The starting design was a 63-residue minibinder directed against a 4Fe-4S ferredoxin-type domain-containing protein from Sutterellaceae. Every structure and outcome described here came from computational prediction, and none was measured.

Target sequence: MENHKKLAHLLDVTQCVGCSACIVACAQTNYPDMLNAENTGWESLPANIRRVSAELARRPVELLVQCQQCENAPCITVCPFGANSHDPETGQVKTDPSRCVGCGYCVTACPYDARWMHPKTGLPVKCMGKGCESLLKAGKDPACVAACPASARAFGDINDPSSAISQRLQHGRSERLMPQKGTRPNFFVVVNK

Starting binder sequence: GSHSLSTPEGRRLARRLTREIRALAARLPNVDMDKLDVMLAAMDPDELREVKRRIIRKLEELQ

In silico complex, binder last:
Amino acid sequence: MENHKKLAHLLDVTQCVGCSACIVACAQTNYPDMLNAENTGWESLPANIRRVSAELARRPVELLVQCQQCENAPCITVCPFGANSHDPETGQVKTDPSRCVGCGYCVTACPYDARWMHPKTGLPVKCMGKGCESLLKAGKDPACVAACPASARAFGDINDPSSAISQRLQHGRSERLMPQKGTRPNFFVVVNK
Amino acid sequence: GSHSLSTPEGRRLARRLTREIRALAARLPNVDMDKLDVMLAAMDPDELREVKRRIIRKLEELQ
């Protein structure tokens, strides 16, 4: 039986306490070579997760979010070099460094500000970072999911109804960020009520 | 920068850089020239010089 995965993230704002453990874990896992003694707070860490203000249920909320792994991804659409594409096995957006010239246009095009330019390589980076890709290949959760003390995060295949993320999506009501952009994000914010 | 697209001088420089970039990009595999034109049209000359430099670097890497 052939199964194509659709890997997605979940953040439950009713459980999230805003502690930034996910940001710390992301930085340690994906950018260990950029850590130094001057990185003393999570807001200065090189990480793929950032705090955003969003409107959910008609009020502002603070969220800890990353790349939405969009099905209709502006970063793919705008790239003239064919460097950004969907992974056919997982649905995740990937960048091919052999095609990328480092122009930063995909960074500008992302409505979620989920991409940034790596200062040493000159290449765009985002969630899922290389450290987390290794974790996934080893059958483990991404660092942000594993590190969350409130269990507010989940990651997995939403095409598999038995996966933990699918079961959690059934438990409560979820929203997607900026649905009017037509990007079709694969990052779900569980709002419950 | 001093080479804003709001001035005739900036626009002339941008057109020249765009022609140079298109010629260089044509040497890369699998470039969508229509998307390239859209991207370059949004850039001022300083941004265009940086794109040109990066394409040259990529061409050198492919040798």

The binder met the target through its second and third helices and the loop preceding helix 2. Binder residues L28, V31, L36, M39 and I55 gathered around target F81, while K35, L36 and M39 lay against target P80. The backbone of binder D32 was hydrogen-bonded to that of P80. Along another target loop, binder N30 rested on R99, and binder R54 and K58 leaned on V101 and formed hydrogen bonds with the nearby backbone.

## Round 1: M39->E

M39, in binder helix 2, was changed to glutamate. The methionine had touched target P80, F81, C103 and Y105. Predicted binding was reduced, and the starting design was retained.

The variant could not be placed on the target with confidence. The surface under this position is largely nonpolar, so a carboxylate would probably lose its surrounding water without finding a compensating partner.

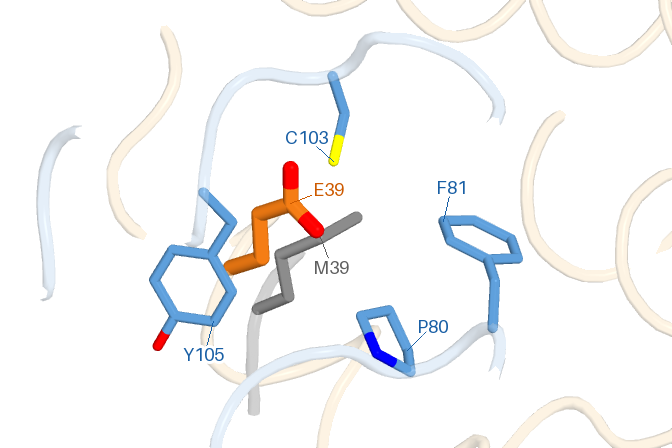
M39->E is shown with target P80, F81, C103 and Y105, with the old side chain in gray, the new one in orange and target residues in blue. In every panel, a dashed line is a polar contact in that particular model; the description keeps to bonds found in a majority of the models.

## Round 2: R54->L

Leucine replaced R54 in binder helix 3, where the arginine had lain against target V101 and G102 and hydrogen-bonded to the G102 backbone. The variant scored far above the starting design and became the best design so far.

L54 gave up the hydrogen bond and settled against target C103, with later models also showing it against V101. A compact hydrophobic group likely suited this patch better than a long, charged one that is costly to immobilize and partly bury.

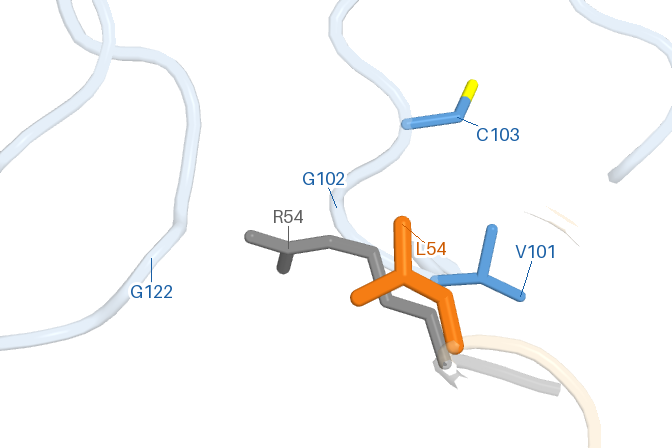
R54->L is shown beside target V101, G102, C103 and G122.

## Round 3: K35->I

K35 of binder helix 2, which contacted target P80 and donated a hydrogen bond to the backbone of target T77, was mutated to isoleucine. Predicted affinity increased, and I35 was carried forward with L54.

The isoleucine kept the P80 contact and exchanged the hydrogen bond for packing against target V78. An exposed lysine hydrogen bond competes with water, so covering the valine may have been worth more.

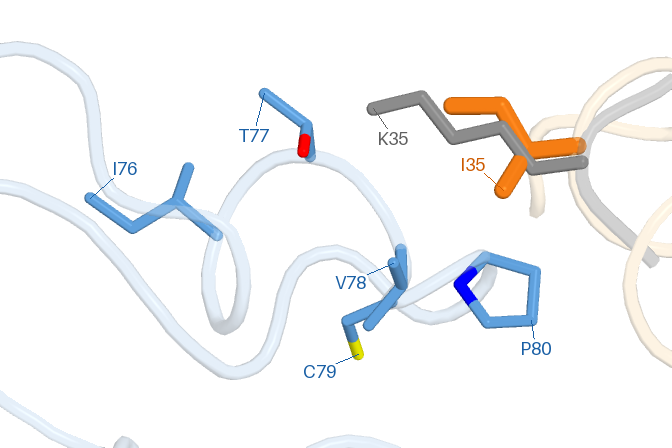
K35->I is shown along the target stretch from I76 to P80.

## Round 4: I35->F

Binder I35, resting on target V78 and P80, was next changed to phenylalanine. The mutation was computed to be strongly unfavorable, so isoleucine stayed.

F35 touched target T77 and P80 but no longer V78. Hydrophobicity alone thus seemed insufficient here, and the long, flat ring probably could not settle where the shorter, branched side chain had.

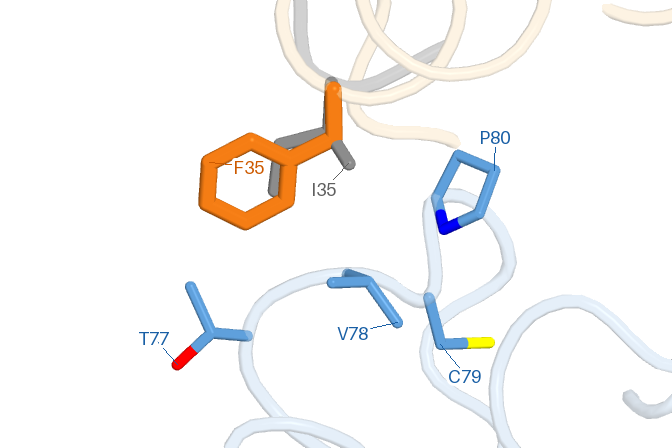
I35->F is shown with target T77, V78, C79 and P80.

## Round 5: D32->F and R57->H

Two binder mutations were made together, D32->F in the loop and R57->H in helix 3. D32 had shared a backbone-to-backbone hydrogen bond with target P80, whereas R57 only grazed target V101. The pair scored far below the best design so far and was discarded.

No reliable bound arrangement emerged. Phenylalanine can form the same backbone bond, but losing an aspartate near the start of a helix may have disturbed the local geometry. The effect could not be separated from that of H57.

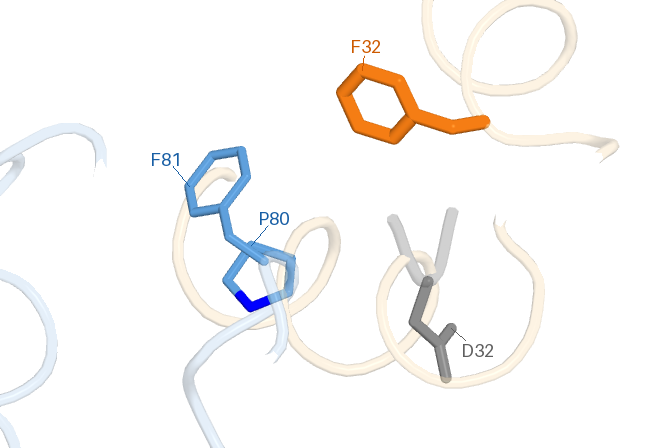
D32->F is shown near target P80 and F81, with the variant superimposed on the earlier design's pose.

## Round 6: L54->F

Phenylalanine was substituted for binder L54, which sat against target V101 and C103. Predicted affinity decreased sharply, and leucine was kept.

The prediction left the binder's placement uncertain, so no new contacts could be assigned. A rigid aromatic ring may have been too bulky for the space between helix 3 and this target loop.

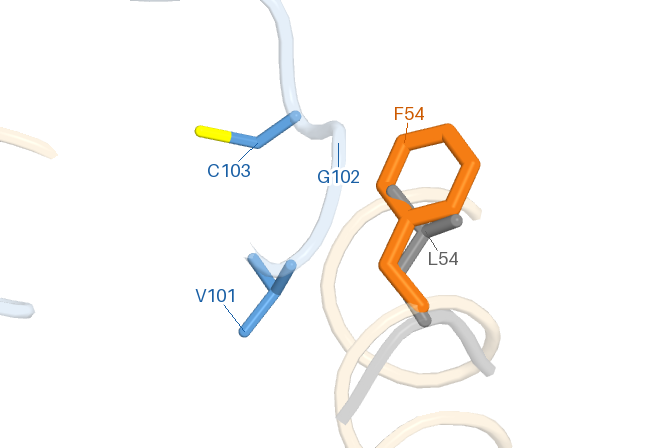
L54->F is shown with target V101, G102 and C103.

## Round 7: V31->A and L54->M

This round combined V31->A in the binder loop with L54->M in helix 3. In the best design so far, V31 made only light contact with target P80 and F81, and L54 lay on target V101 and C103. Predicted binding was reduced, and neither mutation was adopted.

A31 still brushed P80 and F81, M54 spread across target V101, G102 and C103, and binder L36 gained packing against F81. The added contacts did not translate into a better design. Methionine's greater flexibility or the loss of valine's bulk could have been responsible, but neither change was tested alone.

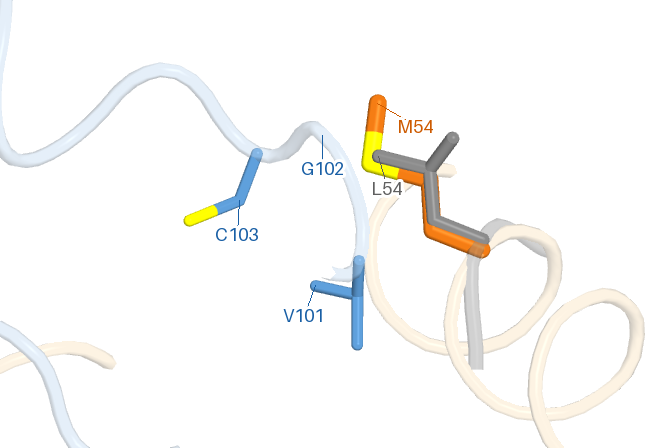
L54->M is shown next to target V101, G102 and C103.

## Round 8: L54->Y

Binder L54, the partner of target V101 and C103, was changed to tyrosine. This variant scored far below the best design so far and was set aside.

As with phenylalanine, the complex could not be modelled confidently. The shared behavior suggested that the site had little room for an aromatic ring, with or without a hydroxyl group.

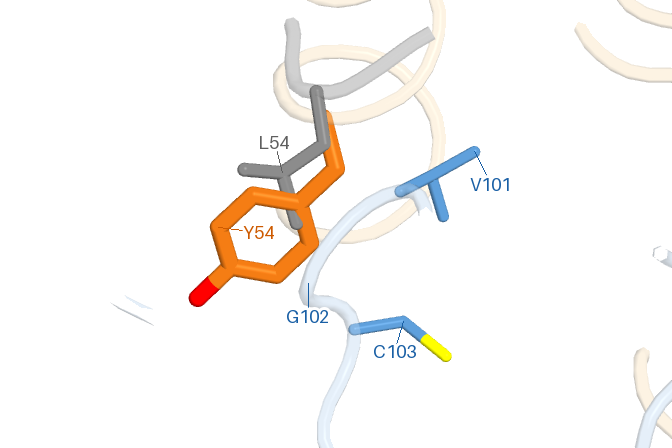
L54->Y is shown alongside target V101, G102 and C103.

## Round 9: L54->N

Asparagine, similar in size to leucine but polar, took the place of binder L54 opposite target V101 and C103. The change was computed to be highly unfavorable, and L54 remained.

N54 touched V101 and hydrogen-bonded to the target G102 backbone, and binder I55 gained contact with V101, but position 54 no longer packed against C103. Arginine had likewise bonded to G102 without covering C103. The comparison implied that well-fitted aliphatic packing mattered more here than the hydrogen bond.

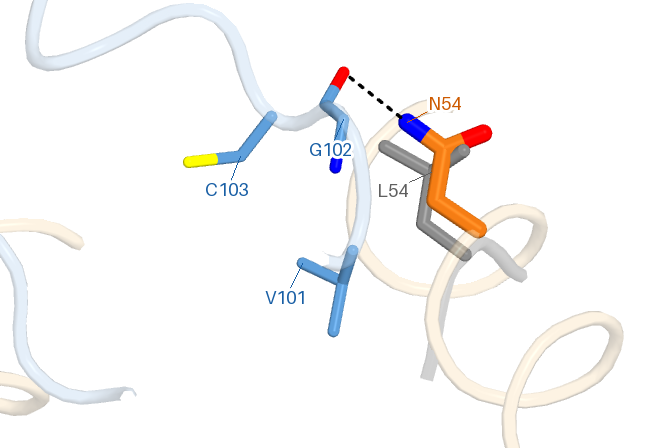
L54->N is shown with the target loop residues V101, G102 and C103.

## Round 10: L28->M and A42->T

The binder received L28->M in the loop and A42->T in helix 2. L28 had rested on target F81, while A42 had no consistent contact with the target. Predicted binding was improved, and both mutations joined I35 and L54 in the best design so far.

M28 stayed against F81, and T42 just reached target Y105. The flexible methionine may have adapted better to the aromatic ring, or threonine may have extended the edge of the interface. Because they were introduced together, the gain could not be assigned to either.

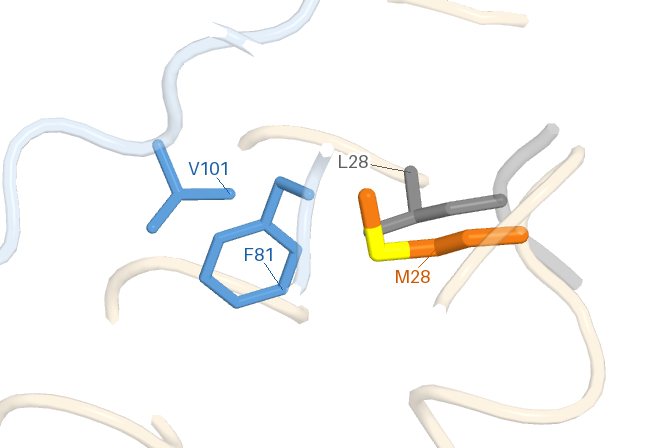
L28->M is shown with target F81 and V101.

## Round 11: V51->W

V51 in binder helix 3, which only skimmed target C103, was replaced by tryptophan. A large decrease in predicted affinity followed, and valine was retained.

W51 contacted target P80, F81, C103 and Y105, and binder M43 gained packing against Y105, but binder I35 lost its contact with target V78. The large indole probably wedged into the space used by binder M39 and shifted the helices, adding contacts at the expense of the existing fit.

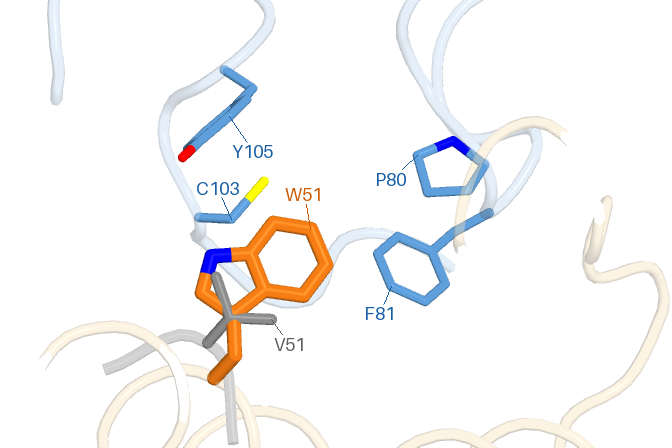
V51->W is shown among target P80, F81, C103 and Y105.

## Round 12: I55->Y

Tyrosine was introduced at binder I55, a helix 3 residue lying against target F81. Predicted binding was greatly reduced, and the mutation was dropped.

The variant had no dependable position on the target. Since several binder side chains already surrounded F81, a larger ring with a polar tip was probably difficult to accommodate.

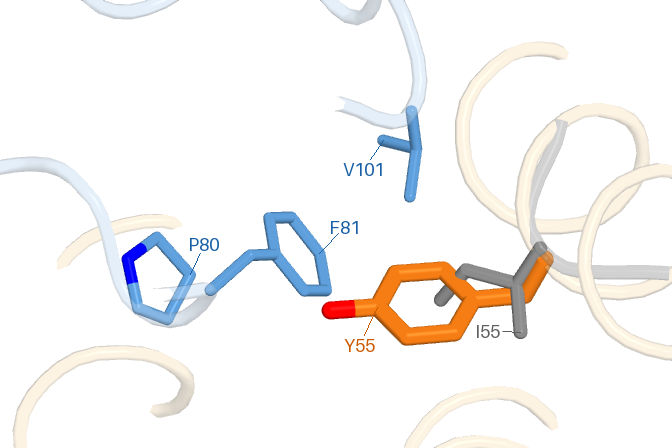
I55->Y is shown near target P80, F81 and V101, with the variant overlaid on the earlier design's pose.

## Round 13: S6->K

S6, a loop residue near the binder's N terminus with no persistent target contact, was changed to lysine. Predicted binding was essentially unchanged, and serine was kept.

K6 did not engage the target either, so the added charge presumably lay too far from the interface to matter.

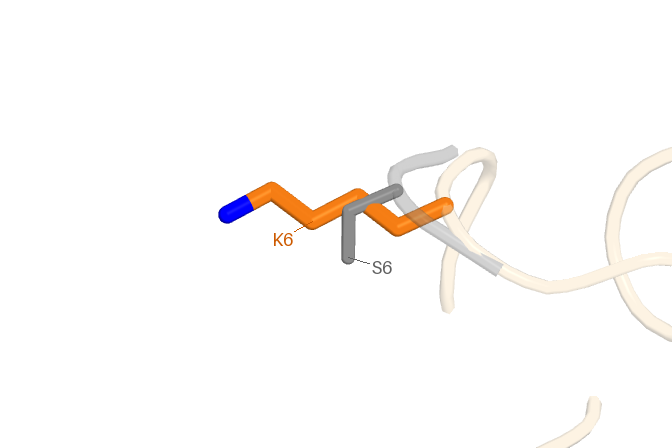
S6->K is shown with no target residue close enough to be drawn.

## Round 14: P29->V

Valine replaced P29 in the binder loop, where the proline made glancing contact with target R99. The variant scored about level with the best design so far and was not carried forward.

V29 touched R99 just as lightly. The loop apparently did not depend on proline's rigidity to present its neighboring residues to the target.

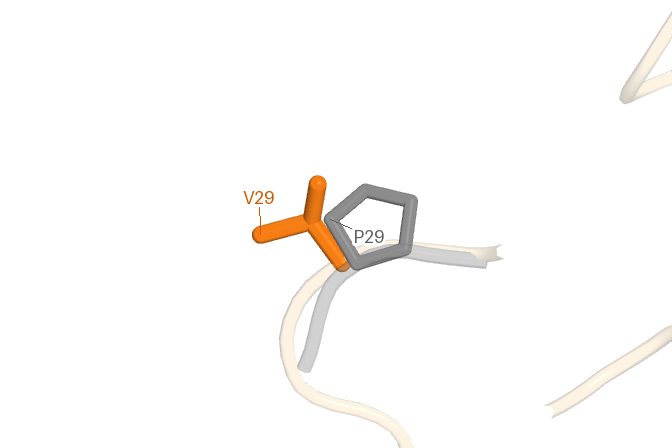
P29->V is shown in close-up, with no target residue within drawing distance.

## Round 15: N30->A

Binder loop residue N30, by now only in marginal contact with target P80 and R99, was shortened to alanine. The mutation was computed to be roughly neutral, and asparagine stayed.

A30 brushed target P80, F81 and R99, suggesting that the amide group had contributed little at this peripheral position.

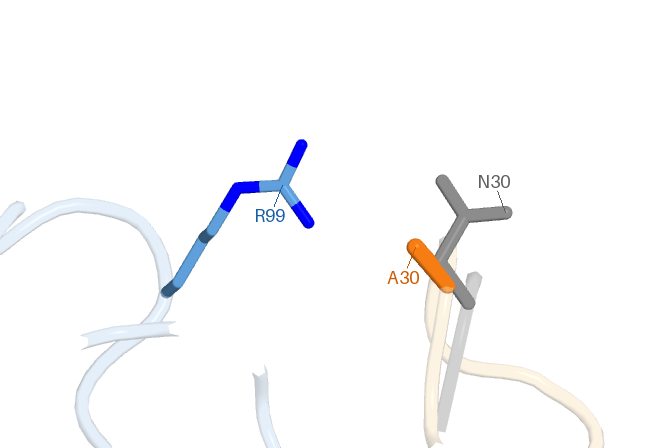
N30->A is shown beside target R99.

## The final design and the target's preferences

The best design overall was the one obtained in round 10, carrying L28->M, K35->I, A42->T and R54->L. It scored far above the starting design, and its interface was predicted with confidence.

Final binder sequence: GSHSLSTPEGRRLARRLTREIRALAARMPNVDMDILDVMLATMDPDELREVKRLIIRKLEELQ

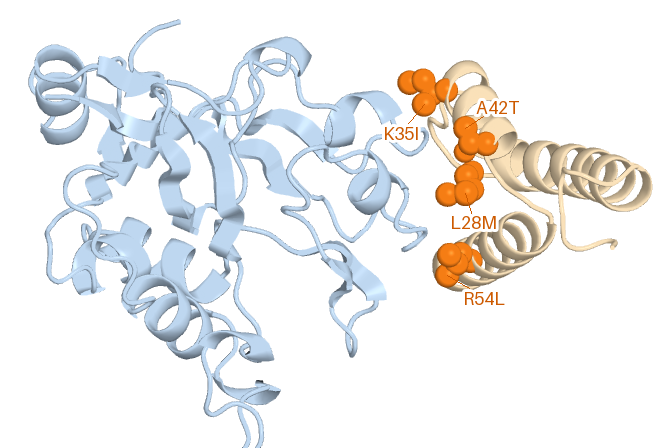
The whole final complex is shown with the target in pale blue, the binder in pale orange and the side chains that differ from the start as orange spheres.

The predictions favored a closely fitted, nonaromatic hydrophobic surface over target V78, P80, F81, V101, C103 and Y105. Binder M28, V31 and I55 enclosed F81, L36 lay on P80, and M39 spanned P80, F81 and Y105. Branched aliphatic residues did best at two binder positions: isoleucine at 35, against V78 and P80, and leucine at 54, against V101 and C103. The remaining hydrogen bonds went to the target backbone, from the binder D32 backbone to P80 and from binder K58 to C100, with K58 also resting on V101. T42, at the edge near Y105, was supported only in combination with M28.

The substitutions tried at binder positions 6, 29 and 30 made little difference. The predictions disfavored a negative charge at binder position 39, polar or charged residues at 54 even when they formed a hydrogen bond, and the bulky aromatic rings tried at 35, 51, 54 and 55.